The target was the HicB-like antitoxin of toxin-antitoxin system domain-containing protein from Microvirga aerophila.

Target sequence, possibly a single domain: METIRLIVEKITLGEETAARVWSPDCSGLGIIAKSHEEAVTLANRAVADLRKSRGQDRPYETVVLRSTSDLSRRRRPGPQPLHR

Starting antibody Fv, with residues cited as VH or VL and numbered sequentially along each chain: VH: QVQLVQSGAEVKKPGSSVKVSCKASGYTFTSYDIHWVRQAPGQGLEWMGVILPLYDMADYNQRFKGRVTITADESTSTAYMELSSLRSEDTAVYYCARLDLRSFALDYWGQGTLVTVSS VL: DIVMTQTPLSLSVTPGQPASISCRSSRSVQGYSSFTLLHWYLQKPGQSPQLLIYKVSNRFIGVPDRFSGSGSGTDFTLKISRVEAEDVGVYYCSQQDFKPTTFGQGTKLEIK

The predicted pose of the binder on its target:
């Protein structure tokens, strides 16, 4: 079972917020949405489409993480993973 | 004032590698992504990849995967793009550019670095 | 990959006259993001590209109001209401909805 980490980052610049999703496990993923929930929904669809286009048919699951301290241990304090 | 200053022009032989630097100033380096885009002489723009400096994570245009490596050094606010196994068709001006979080577009570009690959 | 097709590829305009550049994508530019991430850049002779219009219709800071963008789905247009000498260069549309980011072939604007 392959695990695809969905890294959700809040984008705040002045008065507006958005969420973006990227993944160290899925090249080409780059989702920008108006909310966390929408970003995750769009990202799950995009992962499925990217893997299909690449002939990647092995079983997988996605795991939602907020801020990637565990992935990028040298960069940030360890925030907790978001619920899947 | 946001600036992206790139390293100077290079002349390379086929089969070698080149590493272009992009030094950022005037903003918090780790808060923005750095993209790399190239332009062959007389041609259009071609996206190569991106680095997210805060996470030390890069992603690439699949047509370059295996030959391109994009990195960042937070301590010097500098991004790097290395292209290996150079061929004549890699002759181009290489740009770094910053993703603007309001426009979600590339708002500031480096001056460009000409890389010439010739025998 | 999403192919961006610009027409015309070259445009020669008398100063003070309007210009219009079309950009068509091979599929909808609003596929995976909540925003239509369709942008326009100008590369003046000898310079790096510069951002003109972002998210279809928003002018970047400092861009004159004679530039406007419109469109949706797969069809987008950049208009210049009155072309001036400083507008010469190559115009590129770009989408950032799906990686890889792709650009149109460019439209070279010249003064007649």
């Amino acid at each position: 079972m392959e695990t695809i980490r969905l890294i959700v980052e809040k984008i705040t610049l002045g008065e507006e917020t958005a969420a973006r999703v990227w993944s160290p496990d899925c090249s080409g993923l780059g989702i920008i949405a108006k909310s966390h929930e929408e970003a995750v929904t769009l990202a799950n669809r995009a992962v499925a489409d990217l893997r299909k286009s690449r002939g990647q048919d092995r079983p997988y699951e996605t795991v939602v993480l907020r801020s990637t301290s565990d992935l990028s241990r040298r960069r940030r304090p360890g925030p907790q993973p978001l619920h899947r | 004032q946001v600036q992206l200053v790139q390293s100077g022009a290079e002349v390379k032989k086929p089969g070698s590698s080149v590493k272009v630097s992009c030094k950022a100033s005037g903003y918090t380096f780790t808060s923005y992504d750095i993209h790399w885009v190239r332009q062959a002489p007389g041609q259009g723009l071609e996206w190569m990849g991106v680095i997210l400096p805060l996470y030390d994570m890069a992603d690439y245009n699949q047509r370059f995967k295996g030959r391109v490596t994009i990195t960042a050094d937070e301590s010097t606010s500098t991004a790097y793009m290395e292209l290996s196994s150079l061929r004549s068709e890699d002759t181009a001006v290489y740009y770094c550019a910053r993703l603007d979080l309001r426009s979600f577009a590339l708002d500031y570009w480096g001056q460009g670095t000409l890389v010439t690959v010739s025998s | 990959d999403i192919v961006m097709t610009q027409t015309p590829l070259s445009l020669s305009v008398t100063p003070g006259q309007p210009a219009s550049i079309s950009c068509r994508s091979s599929r909808s530019v609003q596929g995976y993001s909540s925003f239509t991430l369709l942008h326009w850049y100008l590369q003046k002779p000898g310079q790096s590209p510069q951002l003109l219009i972002y998210k279809v219709s928003n002018r970047f800071i400092g861009v004159p109001d004679r530039f406007s963008g419109s469109g949706s789905g797969t069809d987008f247009t950049l208009k210049i209401s009155r072309v001036e000498a400083e507008d010469v260069g190559v115009y590129y549309c770009s989408q950032q909805d799906f990686k890889p980011t792709t650009f149109g072939q460019g439209t070279k604007l010249e003064i007649k």

All structures and outcomes described here were predicted by computation, and none was checked in the laboratory.

In the first round, VH S103V in CDR-H3 ranked higher than the starting design and became the parent. The serine had made no steady contact, whereas the valine grazed the target's strand residue L13. VL F35 also came to rest against L13, and VH R102 gained a backbone hydrogen bond to the target's G14, although VH L101 and VL F98 lost packing. The β-branched valine may have helped mainly by settling the loops around it.

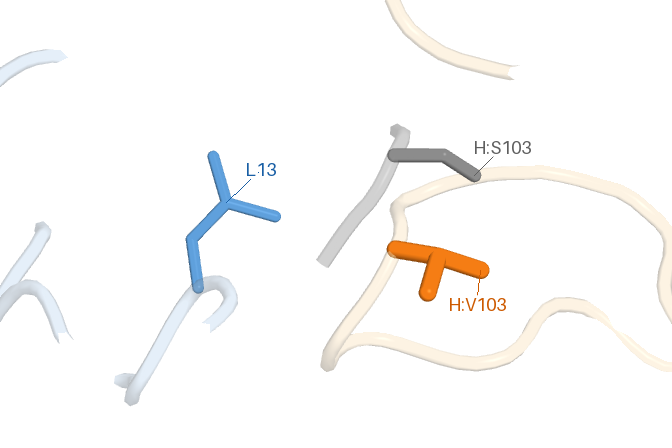
VH S103V beside the target's L13, with the old side chain gray, the new one orange and target residues blue. Each close-up shows one of several predicted models, with close polar atoms joined by dashes; some don't hold up in repeat predictions, and the text doesn't count them.

VL Y32K, in CDR-L1, ranked lower than the parent. The tyrosine had lain against the target's I31, R45, A46 and D49 and hydrogen-bonded to D49. Lysine formed a salt bridge with D49 but gave up the packing, apparently a poor exchange in this parent.

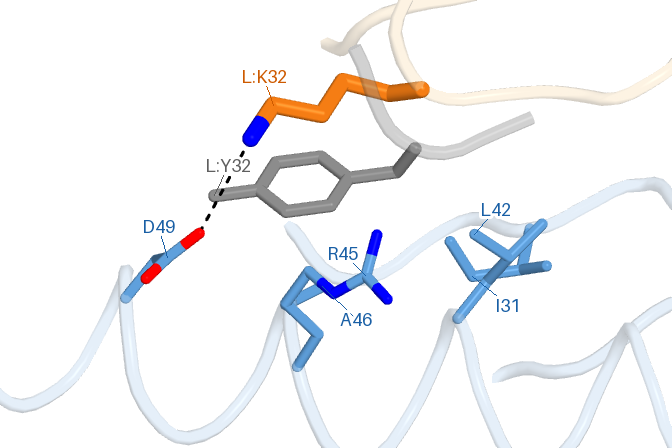
VL Y32K with the target's I31, R45, A46 and D49.

With VL S34P, the design ranked far lower. The serine had hydrogen-bonded to the backbone of the target's I32 and K34 and to E38 on a helix. Proline still packed against A33 and K34 but, having neither an amide hydrogen nor a hydroxyl, kept none of those bonds, which probably explained the drop.

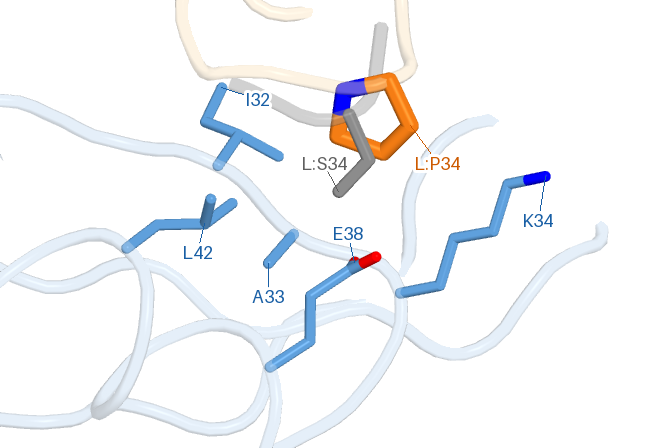
VL S34P with the target's I32, A33, K34 and E38.

The combination of VH L54W, VH Y55F and VL K99E ranked far lower and yielded no reliable model of the complex. In the parent's CDR-H2, VH L54 had no steady contact, while VH Y55 packed against the target's W22 and L71 and hydrogen-bonded to S67. VL K99, in CDR-L3, lay against the target's G28. The added bulk, lost hydroxyl and reversed charge could not be judged separately.

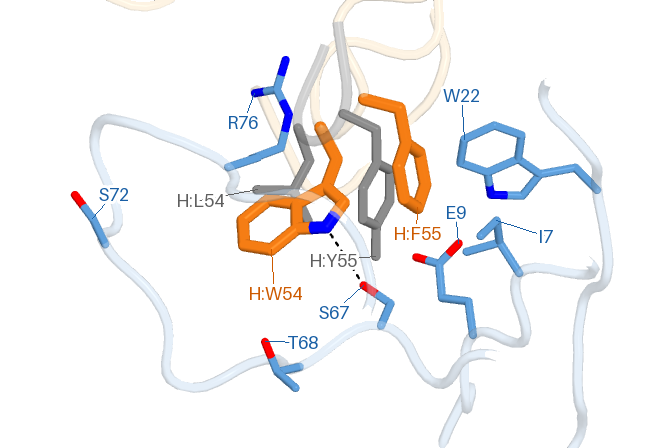
VH Y55F and L54W with target residues including E9, W22 and S67.

VH L54A, VH L101V and VL S33G together also ranked far lower, with no dependable pose. VH L101 had only brushed the target's I11, T12, L13 and R20, but VL S33 had packed against I32 and hydrogen-bonded to its backbone. Glycine may have loosened CDR-L1, though this round could not isolate a cause.

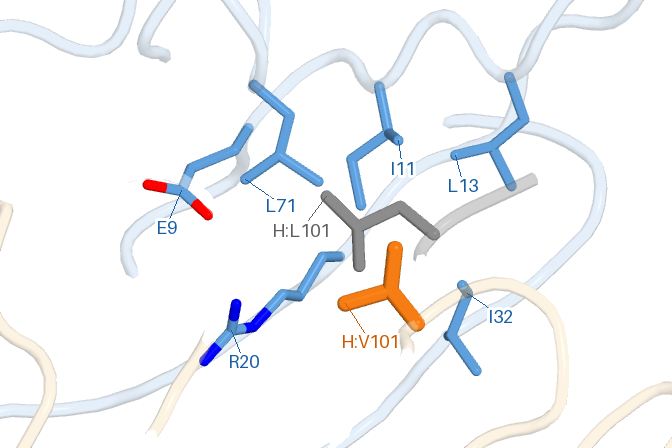
VH L101V with target residues including I11, L13 and R20.

On its own, VH Y55T ranked far lower and left the binder's placement uncertain. Threonine retained a hydroxyl, but was probably too short either to cover the target's W22 and L71 or to reach S67 as the tyrosine had.

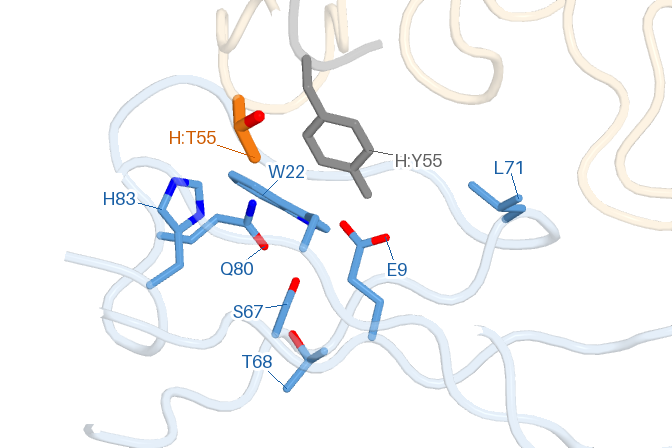
VH Y55T with target residues including W22, S67 and L71.

The next round, VL Y32F, ranked lower. The ring still met the target's I31, A46 and D49, but the hydrogen bond to D49 and the contact with R45 disappeared, as did VH R102's bond to G14. The tyrosine's hydroxyl seemed to contribute in this pose.

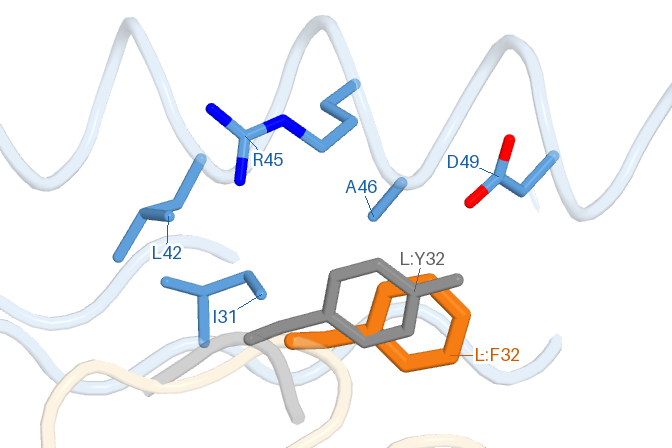
VL Y32F with the target's I31, R45, A46 and D49.

Reversing a charge with VH D59K, in CDR-H2, gave a design that ranked far lower. The aspartate had hydrogen-bonded to S27 and the backbone of G28 in a target loop. The longer lysine bonded to the backbone of the target's S23 instead, suggesting that the loop was better served by a short hydrogen-bond acceptor.

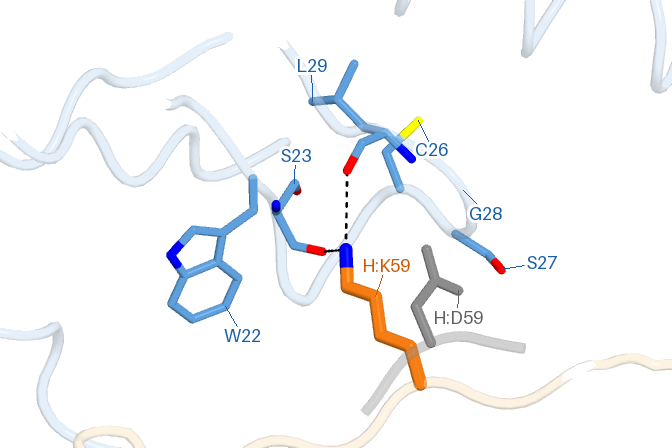
VH D59K with the target's S23, S27 and G28.

VL S33F ranked far lower, and no trustworthy pose emerged. The serine had sat close against the target's strand at I32, bonding to its backbone, where a phenyl ring plausibly had too little room.

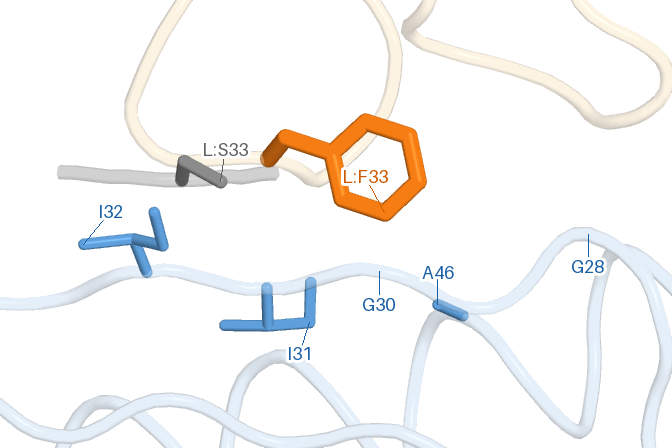
VL S33F with the target's G30, I31 and I32.

A round joining VH L52F, D56E and L101Q ranked far lower. VH L52 had packed against the target's W22, whereas phenylalanine met R20, and VH F104 lost its own contact with R20. The glutamate barely reached the target's R76, and the glutamine lay against I11. Crowding around R20 was one possible cause, but no edit was tested alone.

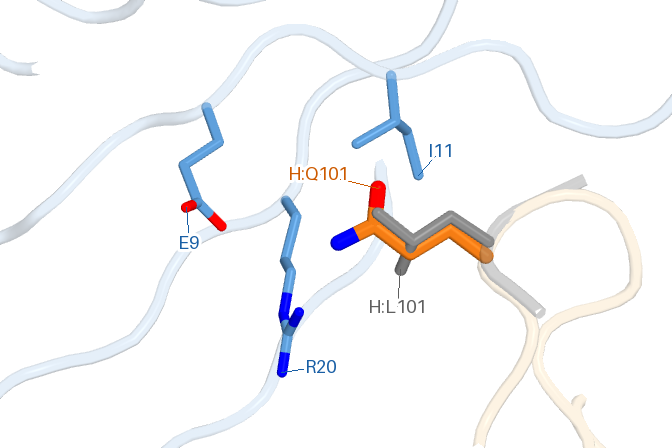
VH L101Q with the target's E9, I11 and R20.

VH D33S, in CDR-H1, ranked far lower and could not be placed with confidence. The aspartate had formed a salt bridge with R20 on a target strand. A neutral serine could not replace that charge pairing, which appeared to anchor the interface.

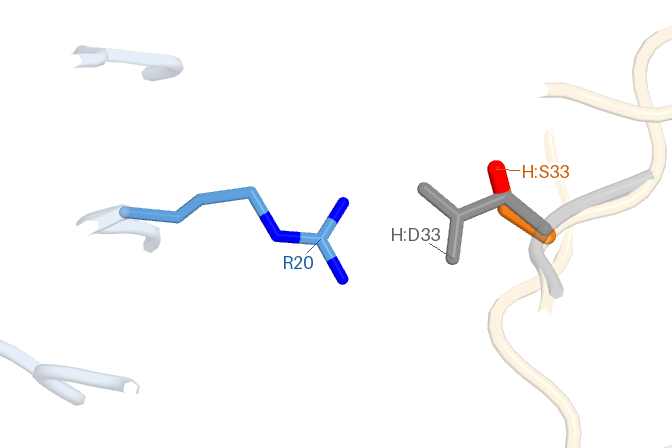
VH D33S, laid onto the parent's pose, with the target's R20.

VH M57F, in CDR-H2, ranked higher and became the new parent. Phenylalanine packed against the same target residues as methionine, W22 and P24. The contacts alone did not explain the gain, but a rigid aromatic ring may have fitted the tryptophan and proline rings better than a flexible chain.

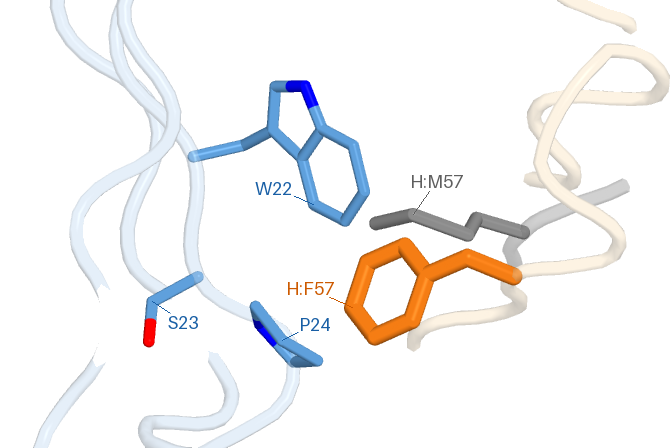
VH M57F with the target's W22, S23 and P24.

Against this parent, VH D59T ranked lower. Threonine only skimmed the target's S27 and G28, losing the aspartate's hydrogen bonds, and contacts made by VH R102 and VL F35 also slipped. A hydroxyl seemed an inadequate substitute for the carboxylate.

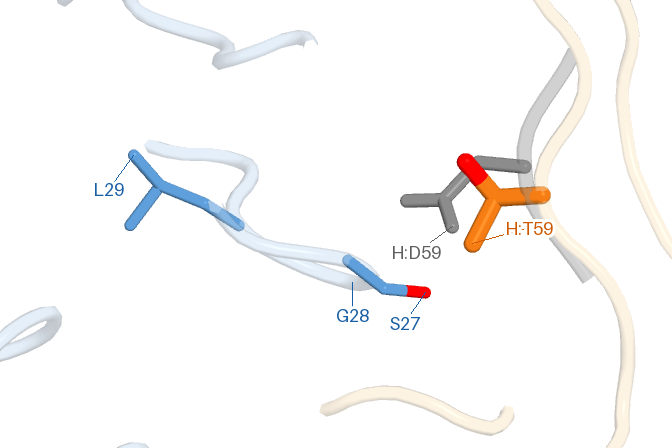
VH D59T with the target's S27, G28 and L29.

VH L101V, now alone, ranked level with the parent and was not kept. Leucine had packed against the target's R20; valine added I11 and L71, while VH R102 lost its bond to G14 and VL F35 lost L13 and A18. Gains and losses may have cancelled, and this edit by itself seemed unlikely to explain the earlier result with VH L54A and VL S33G.

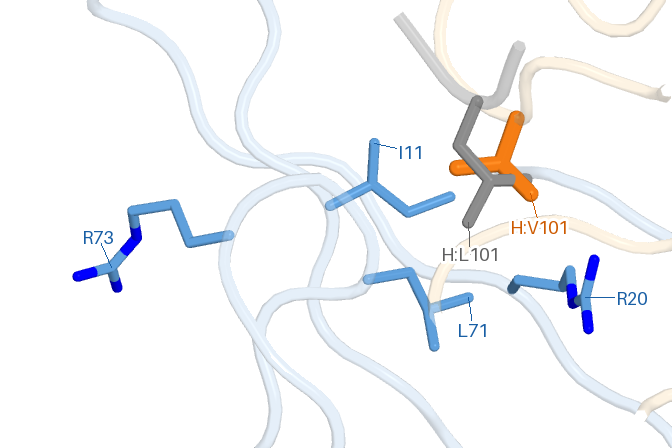
VH L101V with the target's I11, R20 and L71.

The ranking was also essentially unchanged by VH L54I, VL F35Y and VL N58K, so the parent stayed. VH position 54 traded the target's R76 for R74, and VL position 58, in CDR-L2, made no steady contact either way. The tyrosine preserved packing against the target's L13, I32, A33 and K34 while exchanging A18 for E16, suggesting that either ring suited this patch.

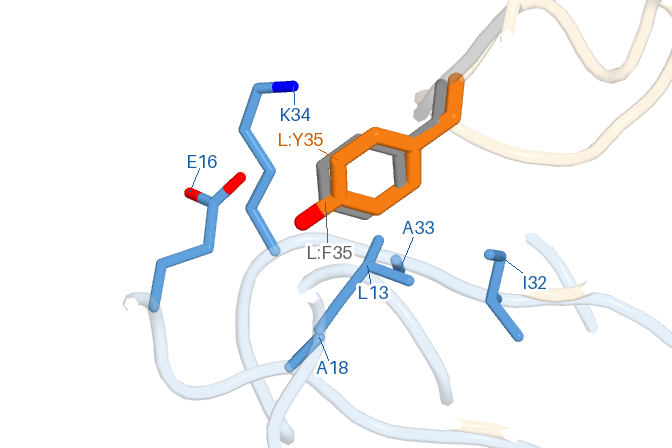
VL F35Y with the target's L13, E16, A18, I32, A33 and K34.

Together, VH D59S, L101N and R102F ranked far lower. Serine, like threonine before it, lost the hydrogen bonds to the target's S27 and G28. Asparagine met the target's I11 in place of R20, and phenylalanine packed against L13 without the backbone bond to G14. Any of these changes could have contributed.

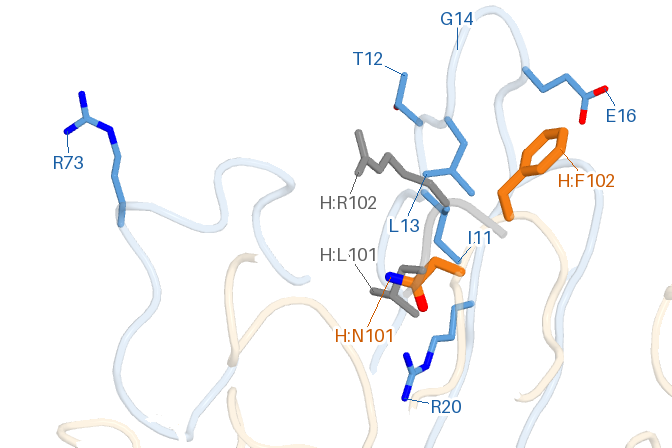
VH L101N and R102F with the target's I11, L13, G14 and R20.

VH Y55E with VL S33F and F35L ranked far lower, giving no credible pose. In the parent, VH Y55 packed against the target's W22 and hydrogen-bonded to E9, which a glutamate might repel. VL F35 had covered the target's L13, A18 and I32. Since VL S33F had already been damaging alone, the effect of the other edits remained unclear.

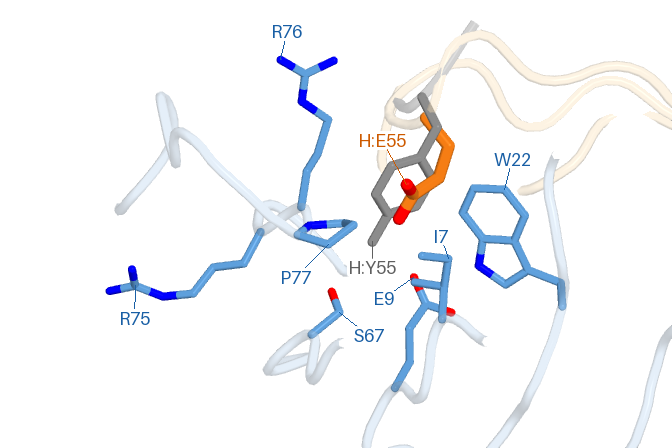
VH Y55E, laid onto the parent's pose, with target residues including E9 and W22.

The combination of VL G31Q, Y32K and D97N ranked higher and became the parent. VL position 31 still made no steady contact, and position 97, in CDR-L3, still just brushed the target's G30. The lysine abandoned the tyrosine's site at the target's I31, A46 and D49 and only grazed K34. Elsewhere, VH F104 shifted from the target's R20 to I11 and L13, and VH L52 gained R20, while VH D59 and VL S33 lost their hydrogen bonds to S27 and I32, respectively. Because VL Y32K alone had ranked lower in an earlier parent, the benefit may have come from a rearrangement of the interface, and no single edit could be credited.

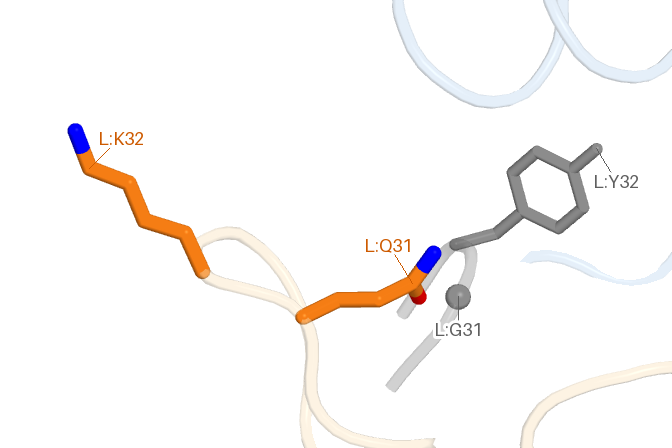
VL Y32K and G31Q, with the old binder laid onto the new pose and no target residue near enough to draw.

This design was the best overall and ranked far higher than the start, with a confidently predicted interface. It carried VH M57F and S103V and VL G31Q, Y32K and D97N.

Final sequence: VH: QVQLVQSGAEVKKPGSSVKVSCKASGYTFTSYDIHWVRQAPGQGLEWMGVILPLYDFADYNQRFKGRVTITADESTSTAYMELSSLRSEDTAVYYCARLDLRVFALDYWGQGTLVTVSS VL: DIVMTQTPLSLSVTPGQPASISCRSSRSVQQKSSFTLLHWYLQKPGQSPQLLIYKVSNRFIGVPDRFSGSGSGTDFTLKISRVEAEDVGVYYCSQQNFKPTTFGQGTKLEIK

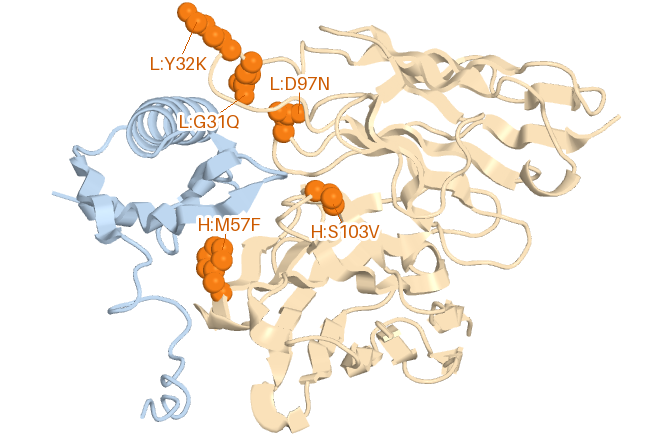
The final complex, with the target pale blue, the binder pale orange and side chains that differ from the start as orange spheres.

For this target, the predictions favored carboxylates at VH 33, paired with the target's R20, and at VH 59, facing its S27–G28 loop. Around the target's W22 they favored aromatic rings: tyrosine at VH 55, which also hydrogen-bonded to E9 and S67, and phenylalanine at VH 57, which also covered P24. The target's hydrophobic strand residues I11, L13 and I32 were covered between VH F104 and VL F35, with valine preferred to serine at VH 103 and either leucine or valine accepted at VH 101.

In CDR-L1, the models favored small serines at VL 33 and 34, able to hydrogen-bond to the target's backbone at I32 and K34. VL 32 depended on context, with tyrosine preferred among single edits and lysine succeeding only alongside other changes. The predictions weighed against bulk at VL 33, proline at VL 34, a short side chain at VH 55, and removing the negative charge at VH 33 or VH 59.